User: How can a nanobody grip a surface that mixes hydrophobic side chains, charges and exposed backbone groups, which give up their bonds to water when buried? My target is a putative ATP-dependent zinc protease domain-containing protein from Candidatus Woesearchaeota.

Target sequence: MQIFNNFPTLYDKKRADIMKHTVIGLVENVKICRRTYKARIDTGAKRCSIDKTIARKLGLGPIIKTAKVKSVHGESERPVVKTTVTIKNRTFNATFNLADRKEMSYPVLIGRNVLKHGFLIDTMKQ

Starting nanobody: QVQLVESGGGLVQPGRSLRLSCAASGYDFSIAYLAWYRQAPGKQRELVASINNVGRTYYADSVKGRFTISRDNGKNTVYLQMNSLKPEDTAVYYCNVENSSYWGQGTQVTVSS

A model of the two together, with the target as the first chain:
């Protein structure tokens, strides 16, 4: 007997689209220059960020541009470098602003410039 | 307090060369990311070249192949060698440390017949 329900439904399309995405939590281990760091996953940030002291230790850079970053204290400009980052076995050549993150919970922040590449965020994962 | 002093600018004919210097006090250049910016009248300041703490360099497309950034950590100084100068290179040139708020007076470069 033949099965005639092979058409992808809207439901089947949504499942297929989800399965093309990598699921990540609010905090992930990322690899930069063969070193592993905990990173905050932040959909509210346009660009990734990394602690400037770590950037120096890794020899990141050079500075390729500056980027304006808005905060409650107004606008500031931060230097921007490009480097590869690996998250969940996927590797990206991405821009990172350099910031003083010594008092932040995590030395690395992953922003939308990486997250736009097929990630879904599960807020129940840490 | 960080102080930056740029020097070496001048008036030159197109096709000639200049070497800019920037000396710093109050900051250790050996660990710093350093850059040269320029600002022409009525325009925004733009990144020209940068060098990181391990010597890797970046150049804006408009100057690539003509300009060379270098550093001498023993003298706490950064340089910009500018070859094959063009009228569009006319600007005030500034050095900067890690895109900080510390800026010097700059040095004027004018390229004109």
């Amino acid at each position: 007997m033949q099965i005639f329900n092979n058409f992808p439904t809207l439901y089947d399309k949504k499942r297929a689209d989800i399965m093309k995405h990598t699921v990540i939590g609010l905090v992930e281990n990322v690899k930069i220059c063969r070193r592993t760091y905990k990173a905050r996953i932040d959909t509210g940030a346009k660009r990734c960020s990394i602690d400037k002291t770590i950037a120096r230790k890794l020899g990141l850079g050079p500075i390729i541009k500056t980027a304006k970053v808005k905060s409650v204290h107004g606008e500031s400009e931060r230097p921007v470098v490009k480097t590869t980052v690996t998250i969940k076995n996927r590797t990206f050549n991405a821009t990172f602003n350099l910031a003083d993150r010594k008092e932040m919970s995590y030395p690395v922040l992953i922003g939308r410039n990486v997250l736009k590449h097929g990630f879904l965020i599960d807020t129940m994962k840490q | 307090q960080v102080q930056l002093v740029e020097s070496g600018g001048g008036l030159v004919q197109p096709g000639r060369s200049l070497r800019l210097s920037c000396a710093a006090s109050g900051y250790d250049f050996s660990i710093a990311y350093l850059a040269w910016y320029r600002q022409a009248p009525g325009k925004q300041r733009e990144l020209v070249a940068s060098i990181n703490n391990v010597g890797r360099t970046y150049y804006a497309d408009s100057v690539k192949g003509r300009f060379t950034i270098s550093r001498d950590n023993g003298k706490n100084t950064v340089y910009l060698q500018m070859n094959s100068l063009k009228p569009e290179d006319t600007a005030v040139y500034y050095c900067n440390v890690e895109n900080s708020s510390y800026w010097g007076q700059g040095t004027q470069v004018t390229v004109s017949s």

Expert: It has to balance nonpolar contact with polar pairing, here across a helix, a loop and neighbouring strands. Every structure and effect on binding is a computed judgement from a model's assessment of the interface, not a measurement. Numbering is sequential along each chain, with no antibody scheme.

User: The first step is p.Ser50Ala, in CDR2. What happens?

Expert: It scores far below the starting design. Binder Ser50 rests against target Ile63 and hydrogen-bonds to its backbone. With alanine the nanobody cannot be placed reliably, which suggests that the missing hydroxyl is an anchor.

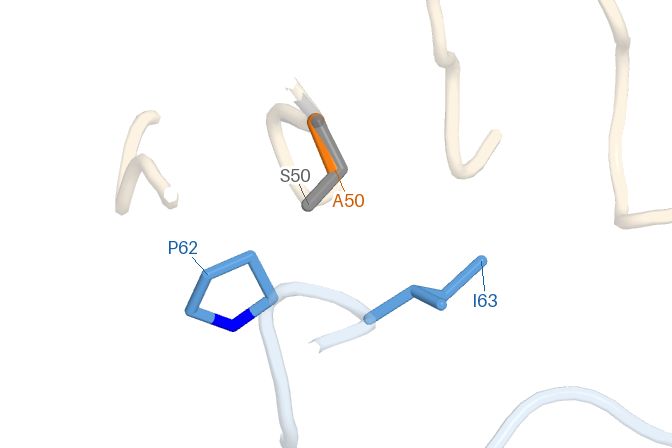
The p.Ser50Ala site, with the old side chain gray, the new one orange, and target Pro62 and Ile63 blue. In every panel, a dashed line is a polar contact in that particular model; the text follows the consensus of the predictions, so the two can differ.

User: What about p.Thr57Pro, also in CDR2?

Expert: It is predicted to impair binding severely. Binder Thr57 only grazes target Pro62, so direct contact hardly explains why the model finds no dependable complex. Proline may distort the local backbone.

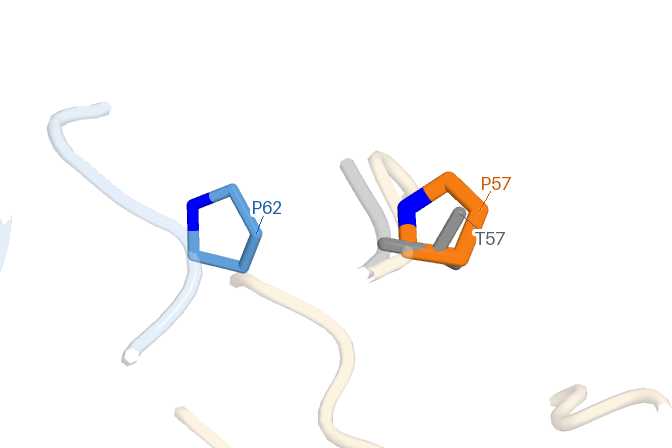
The p.Thr57Pro substitution beside target Pro62.

User: And p.Ile31Ala/p.Tyr33Phe, in CDR1?

Expert: The pair scores above the start and becomes the current lead. Binder position 31 loses a backbone hydrogen bond to target Arg56. Phe33 gives up tyrosine's bonds to the backbone of target Ala55 and Leu60, but keeps its packing against Arg56, Leu60, Ile63 and Leu98 and extends it to Ala55 and Val81. A nonpolar ring may suit this largely hydrophobic patch, though neither substitution is tested alone.

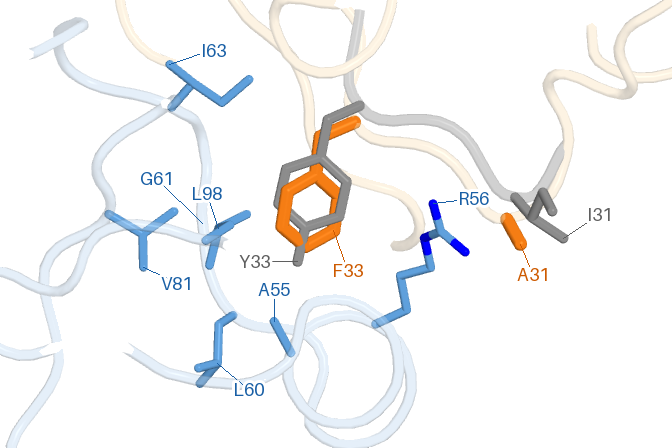
The p.Ile31Ala/p.Tyr33Phe pair with target Ala55, Arg56, Leu60, Ile63, Val81 and Leu98.

User: How does p.Glu98Asp fare in CDR3?

Expert: The modelled interaction gets weaker. Either acid forms a salt bridge with target Arg56, but binder Phe33 loses contact with target Val81. The shorter side chain may shift the nanobody to keep the charges paired.

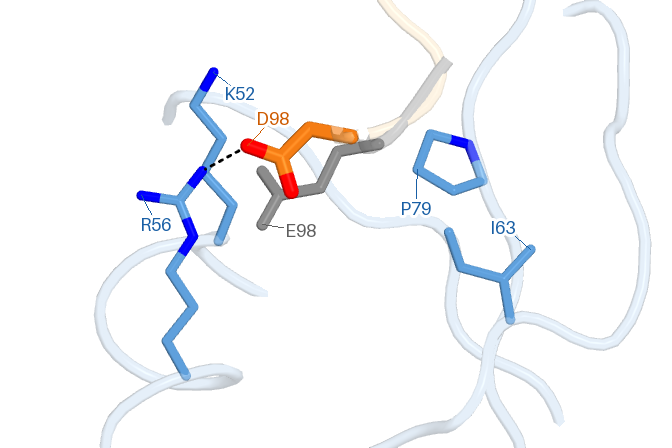
The p.Glu98Asp site with target Lys52, Arg56, Ile63 and Pro79.

User: What does p.Ser50Gly do?

Expert: It scores far below the current lead, with no trustworthy binding geometry. Like alanine, glycine has no hydroxyl to offer the backbone of target Ile63, and it may also loosen the binder's strand.

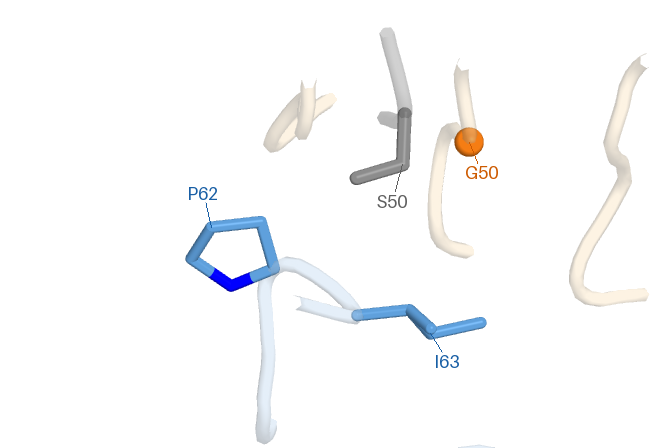
The p.Ser50Gly substitution near target Pro62 and Ile63.

User: And p.Tyr58Ser, in CDR2?

Expert: This is predicted to impair binding. Binder Tyr58 lies across target Pro62 and Ile64, whereas serine reaches only Pro62, probably covering too little nonpolar surface. Binder Arg56 also loses its hydrogen bond to the backbone of target Gly59.

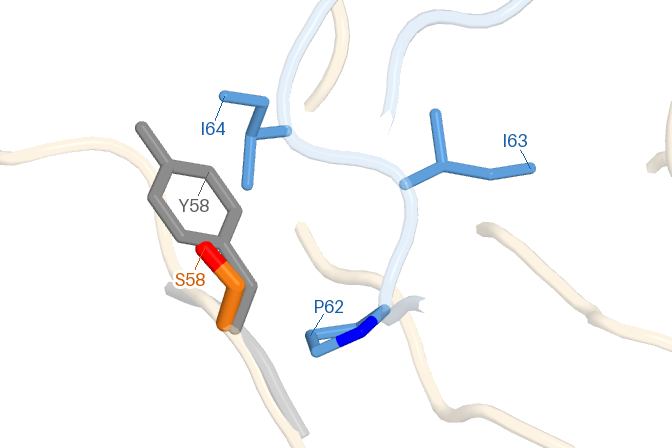
The p.Tyr58Ser site with target Pro62, Ile63 and Ile64.

User: What comes of p.Phe33Val?

Expert: The modelled interaction gets much weaker, and the nanobody's placement becomes uncertain. Valine is hydrophobic but probably too short to span the patch that phenylalanine covers, from target Ala55 across to Leu98.

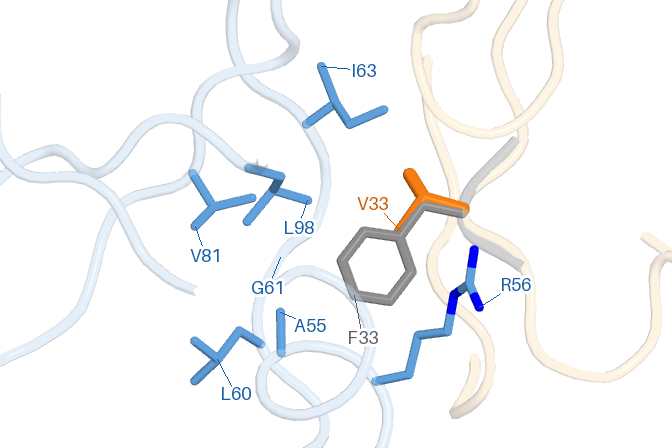
The p.Phe33Val variant overlaid on the earlier pose, with target Ala55, Leu60, Ile63 and Leu98.

User: Suppose the step is p.Tyr58Phe/p.Asn99Tyr, spanning CDR2 and CDR3?

Expert: It scores far below the current lead. Before the change, binder Tyr58 meets target Pro62 and Ile64, and binder Asn99 meets target Thr66 and Pro79; afterwards no reliable arrangement emerges. Phenylalanine preserves the ring, so crowding by Tyr99 is plausible, but the lost hydroxyl could also matter.

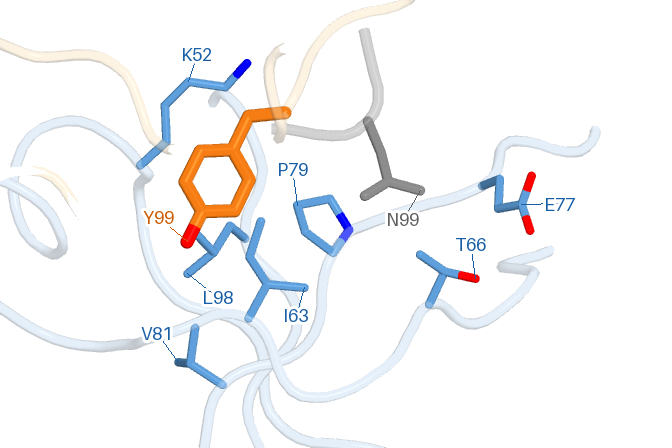
The p.Asn99Tyr substitution overlaid on the earlier pose, with target Thr66, Glu77 and Pro79.

User: And p.Ile51Val/p.Tyr58Arg, both in CDR2?

Expert: Together they are predicted to impair binding greatly, leaving the complex unresolved. Binder Ile51 only brushes target Pro62 but may support the nanobody's fold, while flexible, charged arginine may cover target Pro62 and Ile64 poorly. Either could be responsible.

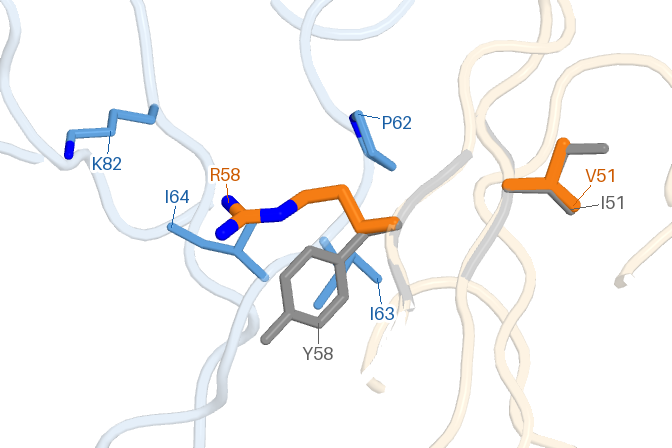
The p.Ile51Val/p.Tyr58Arg variant overlaid on the earlier pose, with target Pro62, Ile64 and Lys82.

User: What about p.Thr57Asp?

Expert: It scores about level with the current lead and is not kept. Aspartate skims target Pro62 as threonine does, although binder Asn99 loses contact with target Thr66. This tolerance fits the idea that proline's problem lies in the backbone.

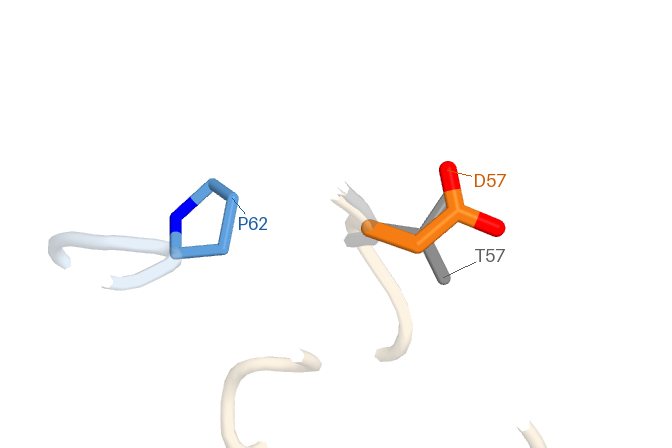
The p.Thr57Asp substitution beside target Pro62.

User: How does p.Phe33Ser/p.Ile51Tyr/p.Arg56Lys fare?

Expert: The modelled interaction gets far weaker, with no settled orientation. Serine removes the ring from the hydrophobic patch, tyrosine adds bulk at position 51, and lysine may not preserve arginine's bond to target Gly59. The earlier Val33 result makes ring loss a likely contributor.

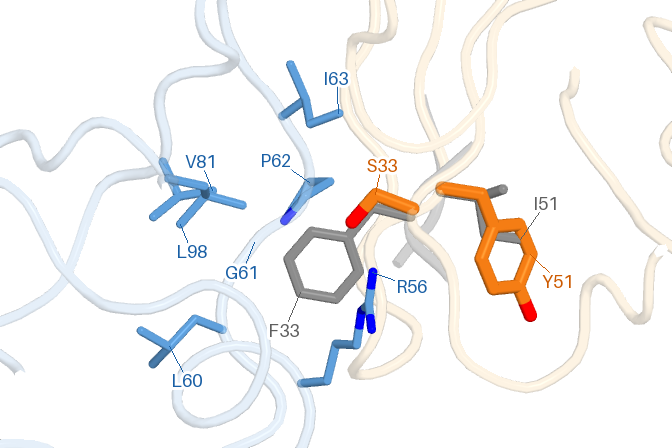
The p.Phe33Ser/p.Ile51Tyr substitutions overlaid on the earlier pose, with target Leu60, Pro62, Ile63 and Leu98.

User: And p.Ser50Thr/p.Arg56Ser/p.Asn99Leu?

Expert: This is predicted to improve binding, and all three enter the current lead. Binder Thr50 keeps the hydrogen bond to target Ile63, while Ser56 gives up the bond to target Gly59. Binder Leu99 retains target Thr66 and Pro79 and adds Glu77 and Arg78, perhaps through their nonpolar portions.

In the framework, Arg45 gains a salt bridge with target Glu77, and Leu47 trades target Ile63 for Lys65. Binder Phe33 loses target Val81. Leucine's broader contact may help, but no single substitution can take the credit.

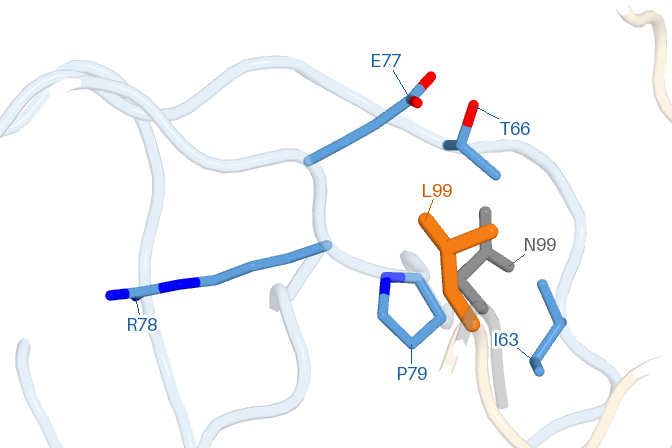
The p.Asn99Leu site with target Thr66, Glu77, Arg78 and Pro79.

User: What does p.Phe33Leu/p.Thr50Met/p.Thr57Tyr do?

Expert: It scores far below the current lead, and its contacts cannot be assigned with confidence. Leucine removes the aromatic ring, methionine lacks a hydroxyl for target Ile63, and tyrosine enlarges a peripheral residue. Two anchors may be disrupted at once.

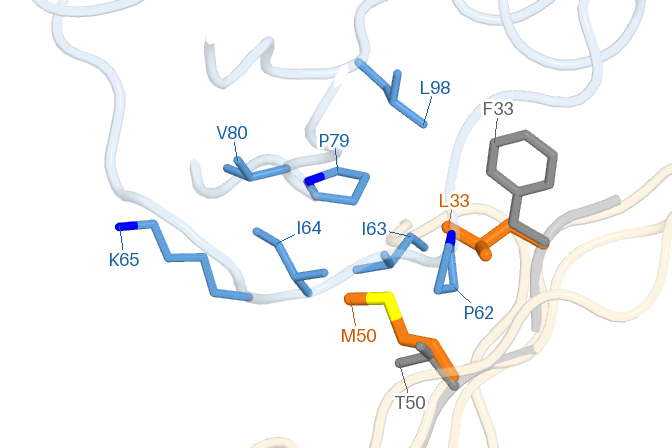
The p.Phe33Leu/p.Thr50Met substitutions overlaid on the earlier pose, with target Ile63, Ile64, Pro79 and Leu98.

User: And p.Phe33Trp/p.Val54Leu, in CDR1 and CDR2?

Expert: The pair is predicted to impair binding sharply, yielding no convincing complex. Binder Val54 scarcely reaches target Gly59, whereas Phe33 sits among target Leu60, Ile63 and Leu98. Tryptophan may be too large there, although an effect of Leu54 cannot be excluded.

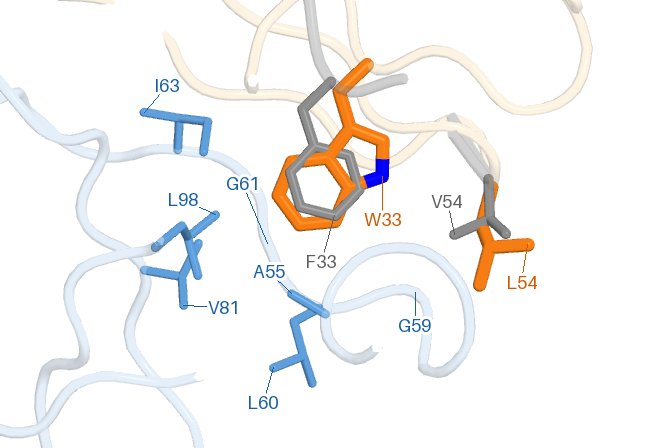
The p.Phe33Trp/p.Val54Leu pair with target Gly59, Leu60, Ile63 and Leu98.

User: What about p.Tyr58Val/p.Leu99Tyr?

Expert: The modelled interaction gets much weaker, and the binding orientation is unclear. Valine removes the ring over target Pro62 and Ile64, and tyrosine may not fit leucine's place by target Pro79. Both steps with Tyr99 also alter position 58, so the cause remains ambiguous.

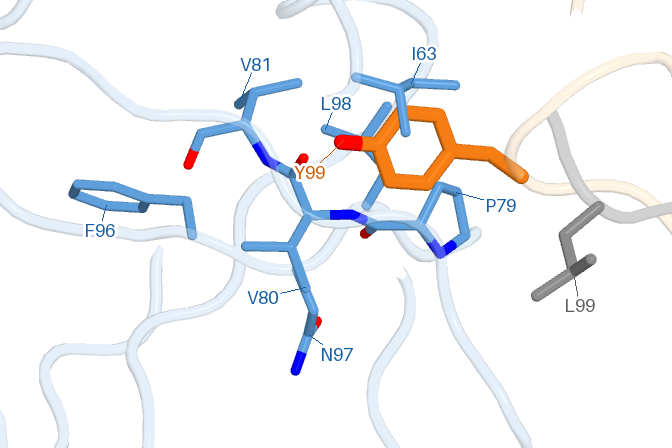
The p.Leu99Tyr substitution overlaid on the earlier pose, with target Ile63, Pro79, Val81 and Leu98.

User: How does p.Tyr58Trp fare?

Expert: It scores above the current lead and is kept. Tryptophan lies against the same target Pro62 and Ile64, while binder Arg45 loses its salt bridge and binder Asn52 its contact with Pro62. These contacts alone do not explain the gain; the larger ring may cover the surface more fully.

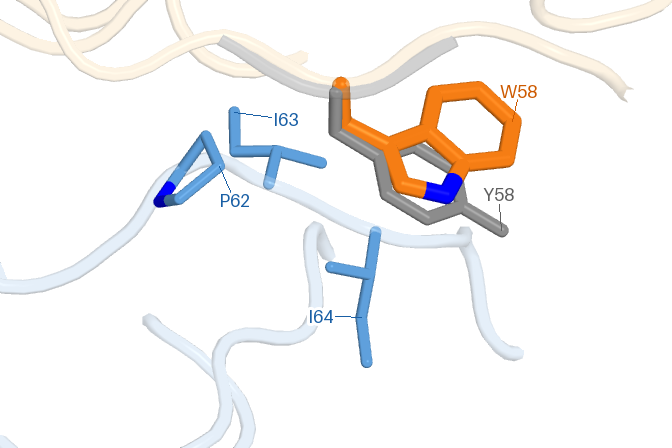
The p.Tyr58Trp site with target Pro62, Ile63 and Ile64.

User: Which design is best overall?

Expert: The one carrying p.Ile31Ala/p.Tyr33Phe/p.Ser50Thr/p.Arg56Ser/p.Tyr58Trp/p.Asn99Leu. It scores far above the start, and its interface is predicted with confidence.

Final nanobody: QVQLVESGGGLVQPGRSLRLSCAASGYDFSAAFLAWYRQAPGKQRELVATINNVGSTWYADSVKGRFTISRDNGKNTVYLQMNSLKPEDTAVYYCNVELSSYWGQGTQVTVSS

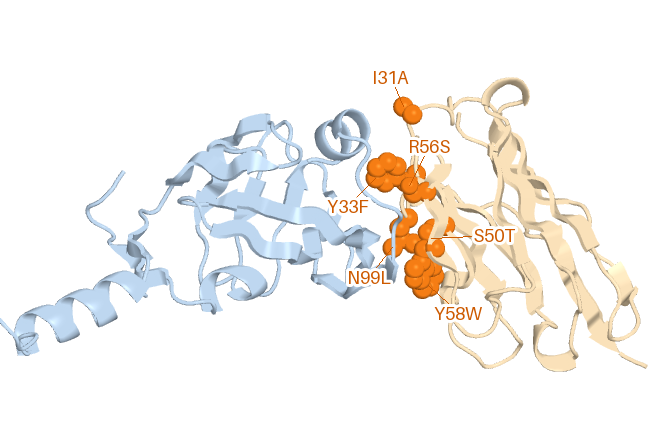
The final complex, with the target pale blue, the binder pale orange, and side chains that differ from the start as orange spheres.

User: What does this target want from a binder?

Expert: The predictions favor well-fitted hydrophobic side chains alongside hydrogen bonds to the target's backbone. On the binder, that means phenylalanine at 33 for the hydrophobic patch, a small hydroxyl-bearing residue at 50 for target Ile63, and a broad aromatic at 58, preferably tryptophan, over target Pro62 and Ile64. Glutamate is preferred to aspartate at 98, opposite target Arg56. Leucine appears to suit 99, though that evidence comes from a combined step.

Further hydrogen bonds complete the modelled interface: binder Asn52 to the backbone of target Gly59 and Leu60, and binder Tyr27 and Asn53 to target Arg56.

The predictions disfavor removing the hydroxyl at 50, replacing the rings at 33 or 58 with small side chains, and putting proline at 57. Tryptophan at 33 and tyrosine at 99 also look risky, although neither is tested alone.